The target is an alpha-ketoglutarate-dependent dioxygenase AlkB family protein from bacteria.

Target sequence: ARCESLANTPFNSVLENLYRDGQDSMGWHQDNEPELGRNPVIASLNLGDTRRFVLRNLHCKTQIEYELGHGALLIMAGELQHHWRHCVPKTAKPKGERINLTFRHILNY

Starting binder sequence: MVEVSAFRRDGYLYVDVEIDGLIVFRLRVPVPEGEAARYVIIIEDSDRRLRVEIDMFPDGGVVVIIEEEEN

Computed backbone of the complex, before any changes:
């Protein structure tokens, strides 16, 4: 039998975040709340201006950066939320608006 | 509704993305277990170019980025 992660579970929630300009940001965090399950699959659709998305390892100083432009789909999966924090940093560069739609499955809803 | 299936099994990464019950993206790639891997896959036809980046970390984390690019 397949050892299923929560990857095959339909999304039942969407979180919308508006970034009006470069001063709006998302601080360092993990999507590791218990209601998301052990190894959640998080899908993030980015619309509007390009913003950096940064991963930082919890155990060492490794940092990985992505540029997420209009229409980019980011999928975080596996054990990522156990080992990495993520953020969308502030920037002084001129930025237009960005909307992020984050799709998650919430257990026991 | 967006649905995503992403898991590693028997040395492969399986990723499906469905929107409203329609599979819009399906990926099957070989990955040695316990090792880091990075793939960049370009899928192109006459009108469109999709770039798929896959980062697999030794700790078991996975990031997939799918975006459309201009030719």
């Amino acid at each position: 039998a397949r050892c299923e992660s929560l990857a095959n579970t339909p999304f039942n929630s969407v979180l919308e975040n508006l970034y009006r300009d470069g001063q709006d940001s998302m601080g360092w965090h993990q999507d590791n709340e218990p209601e998301l399950g052990r190894n959640p699959v998080i899908a993030s659709l980015n619309l509007g201006d390009t913003r950096r998305f940064v991963l930082r390892n919890l155990h060492c100083k490794t940092q990985i950066e992505y540029e997420l432009g209009h229409g980019a789909l980011l999928i975080m999966a596996g054990e990522l939320q156990h080992h990495w924090r993520h953020c969308v940093p502030k920037t002084a560069k001129p930025k237009g608006e960005r909307i992020n739609l984050t799709f998650r499955h919430i257990l026991n809803y | 509704m967006v649905e995503v299936s992403a898991f590693r099994r028997d040395g492969y990464l399986y990723v499906d993305v469905e929107i409203d019950g329609l599979i819009v993206f399906r990926l099957r790639v070989p990955v040695p277990e316990g090792e880091a891997a990075r793939y960049v896959i370009i899928i192109e036809d006459s009108d469109r170019r999709l770039r798929v980046e896959i980062d697999m970390f030794p700790d078991g984390g996975v990031v997939v980025i799918i975006e459309e690019e201009e030719n």

All structures and binding effects described here are computed, and none of the binders has been made or assayed.

## Trial 1: F7L/F57L/I66Q

In the starting binder, the initial reference, Phe7 makes no stable target contact. Phe57 rests against target Leu55, Ile64, Leu80 and Trp84, while Ile66 meets target Leu73 through both packing and backbone hydrogen bonding. The combination is predicted to be deleterious and is dropped. Leu57 reaches only target Leu80 and Trp84, Gln66 keeps only the backbone bond, and binder Val63 loses target Leu80. Reduced hydrophobic packing is the likely cause, although no mutation is isolated.

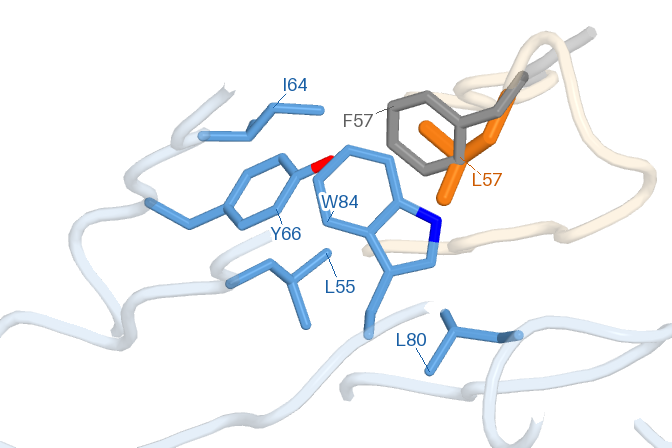
F57L near target Leu55, Ile64, Leu80 and Trp84, with the old side chain gray, the new one orange and target residues blue. These views use one predicted model apiece and draw its polar contacts as dashes; the text goes by what most predictions agree on, which may be fewer bonds.

## Trial 2: V4I

Binder Val4, in strand 1, has no persistent target contact in the reference. The mutation is predicted to be neutral and is not kept. Ile4 reaches target Phe11, Leu73 and Ile75, but this added packing appears to offer no net advantage.

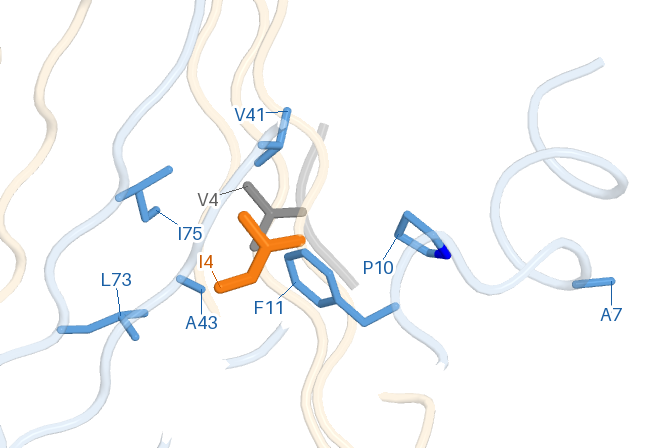
V4I with nearby target residues, including Phe11, Leu73 and Ile75.

## Trial 3: L13Q

Binder Leu13 lies in strand 2 and does not engage the target. Glutamine gives a large predicted gain, and this variant becomes the reference. Gln13 also lacks target contacts, but binder Val2 now meets target Leu73, and binder Asp59 adds hydrogen bonds to target Asn57 and His83, the latter involving backbone. The polar substitution may act indirectly, by altering how the binder folds or sits.

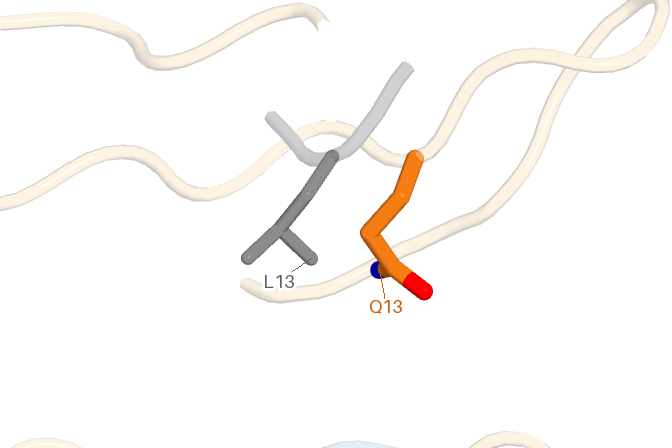
L13Q, with the old binder overlaid on the new pose and no target residue near enough to show.

## Trial 4: A6M/D55E/F57E/G60H

Binder Ala6 grazes target Ala77 and Gly78. In strand 5, Asp55 hydrogen-bonds and packs with target Tyr66, and Phe57 covers its hydrophobic patch. Gly60, in strand 6, pairs with the backbone of target Glu79. The result is a large predicted loss, and the reference stands. No reliable binding arrangement emerges, so new contacts cannot be assigned. Placing a carboxylate against the hydrophobic patch is one plausible contributor.

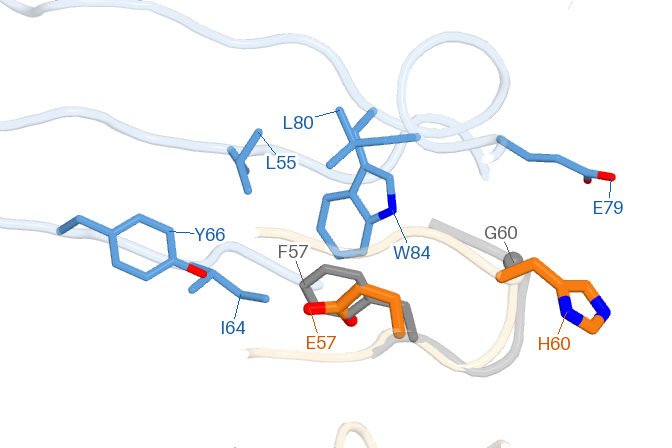
F57E/G60H beside target Leu55, Ile64, Glu79, Leu80 and Trp84.

## Trial 5: E3V/A6R/G61E/I65V

Binder Glu3 lies against target Pro10, and Ile65 against target Tyr66 and Leu74. Binder Ala6 and Gly61 lightly touch the target segment from Ala77 to Leu80. The set is predicted to be strongly deleterious and is discarded. The binder can no longer be placed with confidence, possibly because long, charged side chains do not fit where alanine and glycine approach the target.

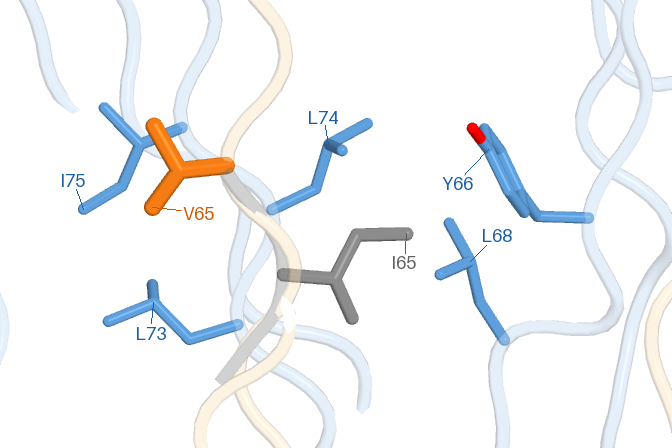
I65V near target Tyr66, Leu68 and Leu74.

## Trial 6: D59N

Asp59, in a binder loop, hydrogen-bonds with target Asn57, His83 and Trp84 and also packs against His83. The amide brings a predicted loss, so aspartate stays. Asn59 retains the packing but none of the hydrogen bonds. Because the two side chains are similar in size, the carboxylate's charge and acceptor oxygens probably matter here.

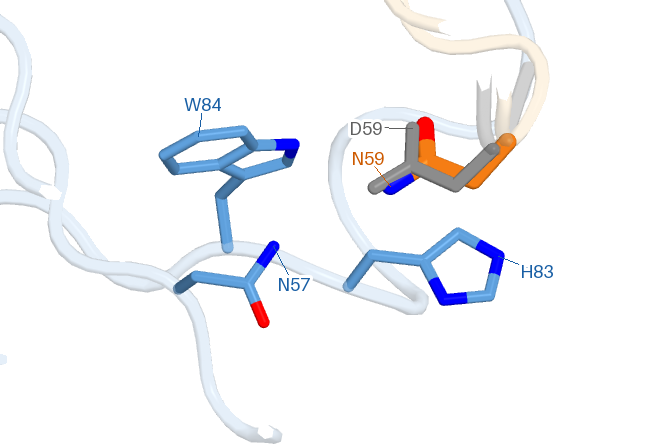
D59N with target Asn57, His83 and Trp84.

## Trial 7: E3F/D20E/R49K

Binder Glu3 contacts target Pro10, whereas Asp20 in strand 2 and Arg49 in strand 5 have no regular target partner. Together the mutations are predicted to be beneficial, and all enter the reference. Phe3 still contacts Pro10, and Glu20 and Lys49 stay off the interface. An aromatic ring may suit the nonpolar proline, but its contribution cannot be separated from the others.

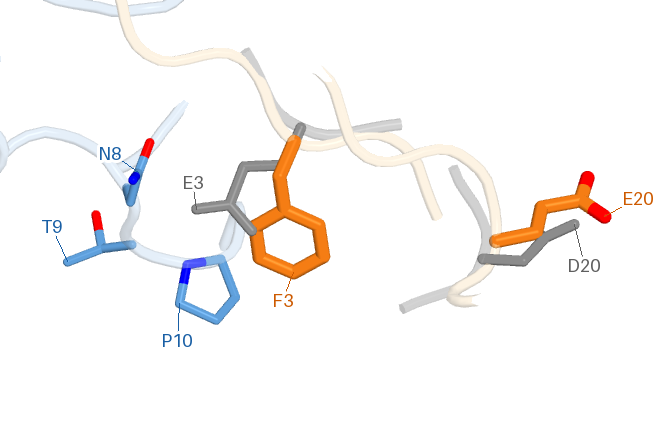
E3F/D20E, shown with target Asn8, Thr9 and Pro10.

## Trial 8: I19F/P32R/I42E

Binder Ile19, Pro32 and Ile42 occupy strands 2, 3 and 4, all without lasting target contact. A predicted loss follows, and the variant is set aside. Phe19 just brushes target Leu73, while Arg32 and Glu42 gain no partners. These contacts do not explain the loss.

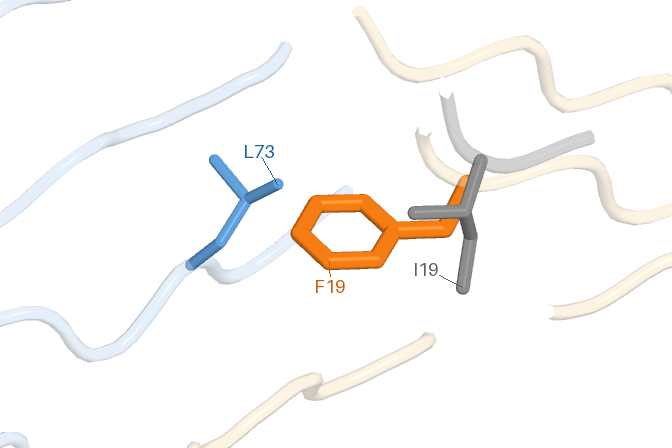
I19F beside target Leu73.

## Trial 9: A6R/D59S/G60S/V64T

Binder Ala6 now rests on target Ala77, and Asp59 bonds to target His83 and Trp84. Gly60 and Val64 pair with the backbones of target Glu79 and Ile75, respectively, with Val64 also packing against its partner. The predicted loss is large, and nothing is retained. The modelled complex is too uncertain to yield contacts. Crowding by Arg6, lost loop bonds or a polar threonine against Ile75 could each contribute.

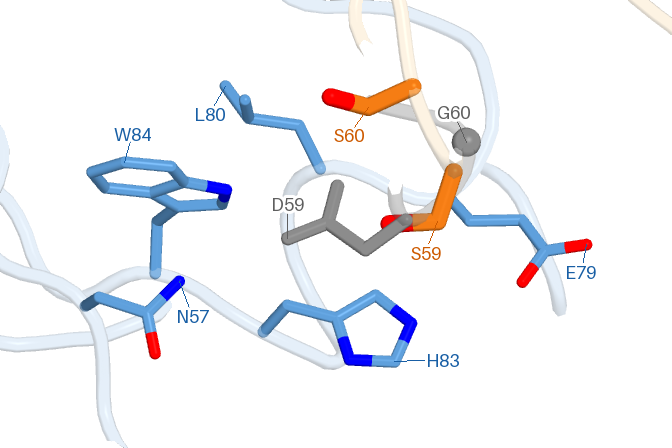
D59S/G60S overlaid on the earlier design's pose, near target Asn57, Glu79, His83 and Trp84.

## Trial 10: M56L

Binder Met56 sits between two interface residues in strand 5 but does not itself engage the target. Leucine is predicted to be neutral and is not adopted. It makes no stable contact either, consistent with side chains alternating between the faces of a strand.

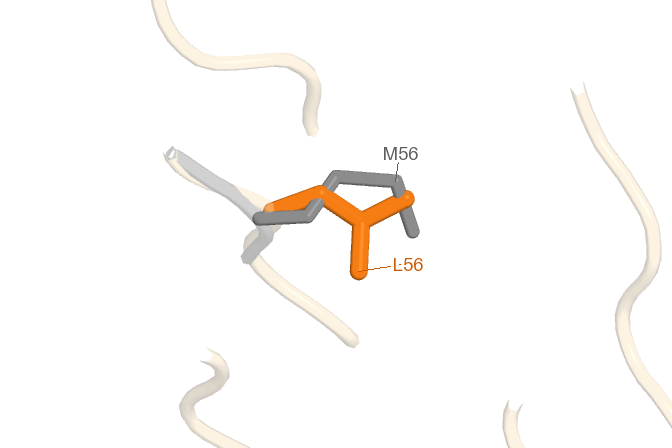
M56L, with no target residue close enough to draw.

## Trial 11: S5N/R8K/I19F

None of binder Ser5 and Arg8, in strand 1, or Ile19 contacts the target consistently. Neither gain nor loss is predicted, leaving the reference unchanged. Asn5 finds no partner, Lys8 grazes target Glu79, and Phe19 packs against target Leu73. Binder Val2 also gains target Phe11 and Ile75. As in trial 2, extra packing on this surface seems to add little.

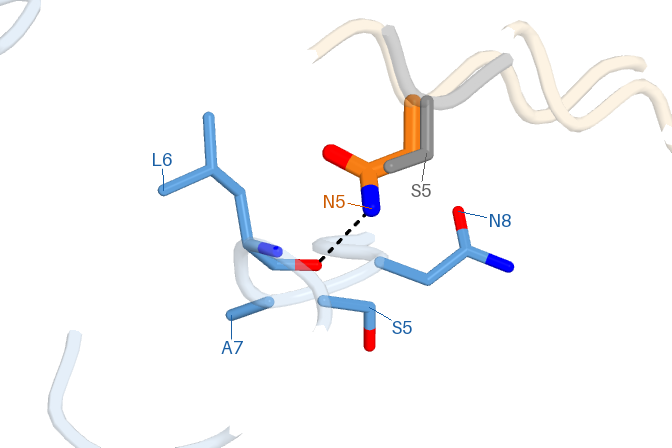
Binder S5N alongside target Ser5, Leu6, Ala7 and Asn8.

## Trial 12: S5N/R8K/V17I

Like Ser5 and Arg8, binder Val17 in strand 2 lacks a stable target partner. This set is predicted to be neutral and is not carried forward. Asn5 and Ile17 remain off the interface. Lys8 skims target Glu79 and binder Val2 gains target Ile75, apparently to little effect.

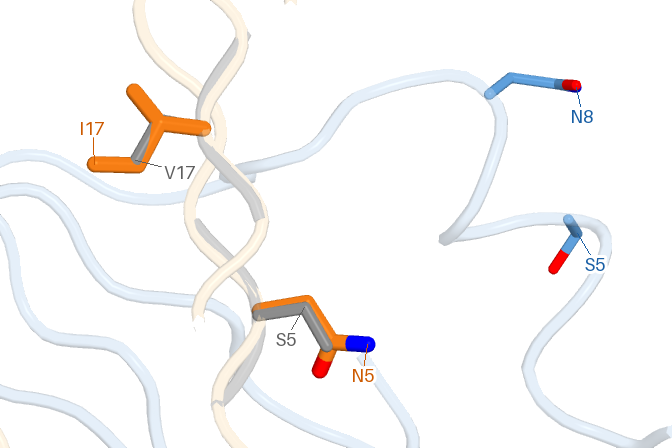
Binder S5N/V17I with target Ser5 and Asn8.

## Trial 13: S5D/D55F/D59S

Binder Ser5 has no regular contact, while Asp55 hydrogen-bonds to target Tyr66 and Asp59 to target His83 and Trp84. The mutations are predicted to be deleterious and are rejected. Phe55 and Ser59 pack against Tyr66 and His83, respectively, without hydrogen bonding. Asp5 gains nothing, though binder Met1 reaches target Thr9. The lost bonds probably outweigh the packing, in line with trial 6.

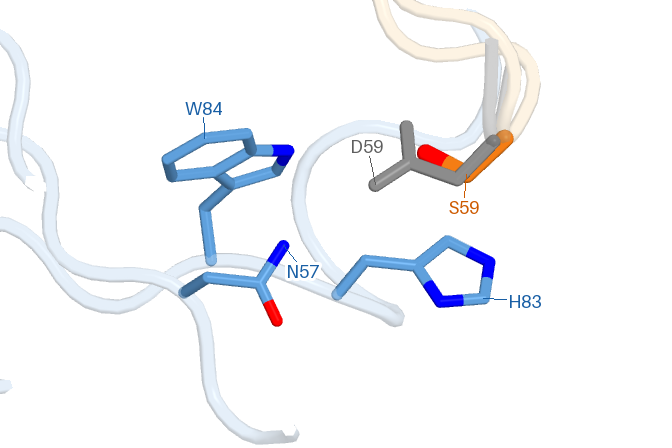
D59S near target Asn57, His83 and Trp84.

## Trial 14: R8K

Binder Arg8, which has no sustained target contact, is here mutated alone. The predicted effect is neutral, and arginine remains. Lys8 forms a salt bridge with target Glu79, whose value may be offset by the cost of desolvating the charges.

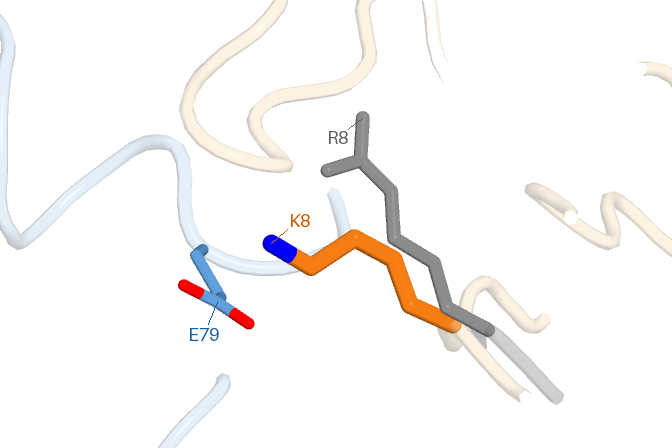
R8K beside target Glu79.

## Trial 15: F3R/I19F/L22P/I42E

Binder Phe3 lies against target Pro10, while Ile19, Ile42 and the loop residue Leu22 are outside the interface. The combination yields a predicted gain and becomes the reference. Arg3 keeps the Pro10 contact, Phe19 lightly touches target Leu73, and Pro22 and Glu42 have no target partners. Binder Arg8 gains a salt bridge to target Glu79, although a similar bridge is neutral in trial 14. Because I19F/I42E also occurs in the predicted loss of trial 8, the difference may lie in Arg3, loop stiffening by Pro22 or retention of Pro32.

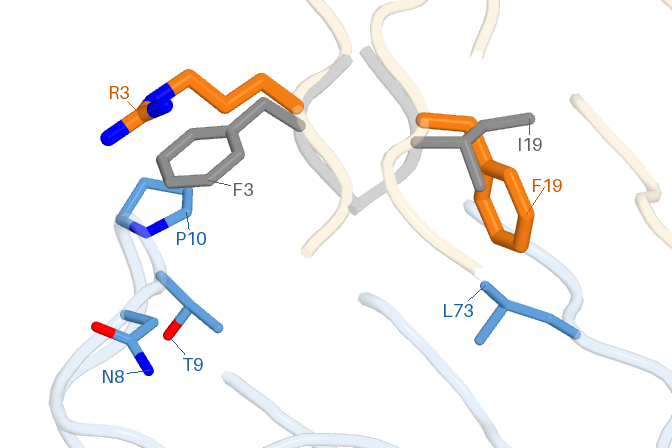
F3R/I19F with target Asn8, Thr9, Pro10 and Leu73.

## Trial 16: I66V

Binder Ile66, in strand 6, engages target Leu73 through backbone pairing and side-chain packing. Shortening it is predicted to be deleterious, so isoleucine is kept. Val66 preserves the backbone bond but loses the packing, and binder Arg3 loses target Pro10. Together with Gln66 in trial 1, this suggests that the position needs both reach and hydrophobicity.

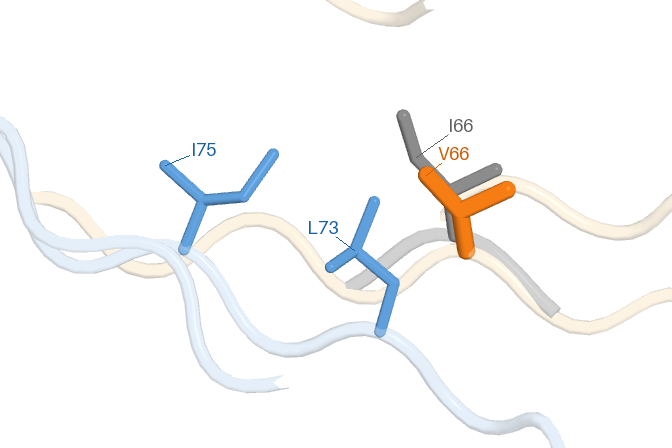
I66V near target Leu73 and Ile75.

## Final design

The best design is that of trial 15, which carries E3R/L13Q/I19F/D20E/L22P/I42E/R49K. It shows a large predicted gain over the start, with a confidently modelled interface.

Final binder sequence: MVRVSAFRRDGYQYVDVEFEGPIVFRLRVPVPEGEAARYVIEIEDSDRKLRVEIDMFPDGGVVVIIEEEEN

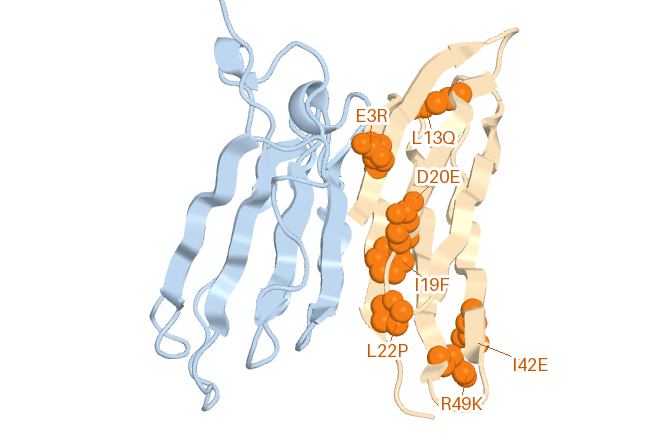
The final complex, with the target pale blue, the binder pale orange and side chains that differ from the start as orange spheres.

## What the predictions favor

The predictions favor a binder whose strand 6 extends the target's sheet, with Gly60, Val62, Val64 and Ile66 pairing with the backbones of target Glu79, Ala77, Ile75 and Leu73. Hydrophobic, beta-branched side chains suit binder positions 62 to 66, with isoleucine preferred at 66. Alongside, the favored designs keep aromatic Phe57 on target Leu55, Ile64, Leu80 and Trp84, Asp55 bonded to target Tyr66, and Asp59 bonded to target His83 and Trp84. Binder position 3 accepts varied side chains against target Pro10, and Gln13 is favored despite lying outside the interface.

The clearest changes to avoid in the binder are removing the Asp59 carboxylate and shortening Ile66. Combined mutations also argue, less directly, against replacing Phe57 or enlarging Ala6, Gly60 and Gly61. Extra peripheral packing or a lone salt bridge brings no predicted gain in itself.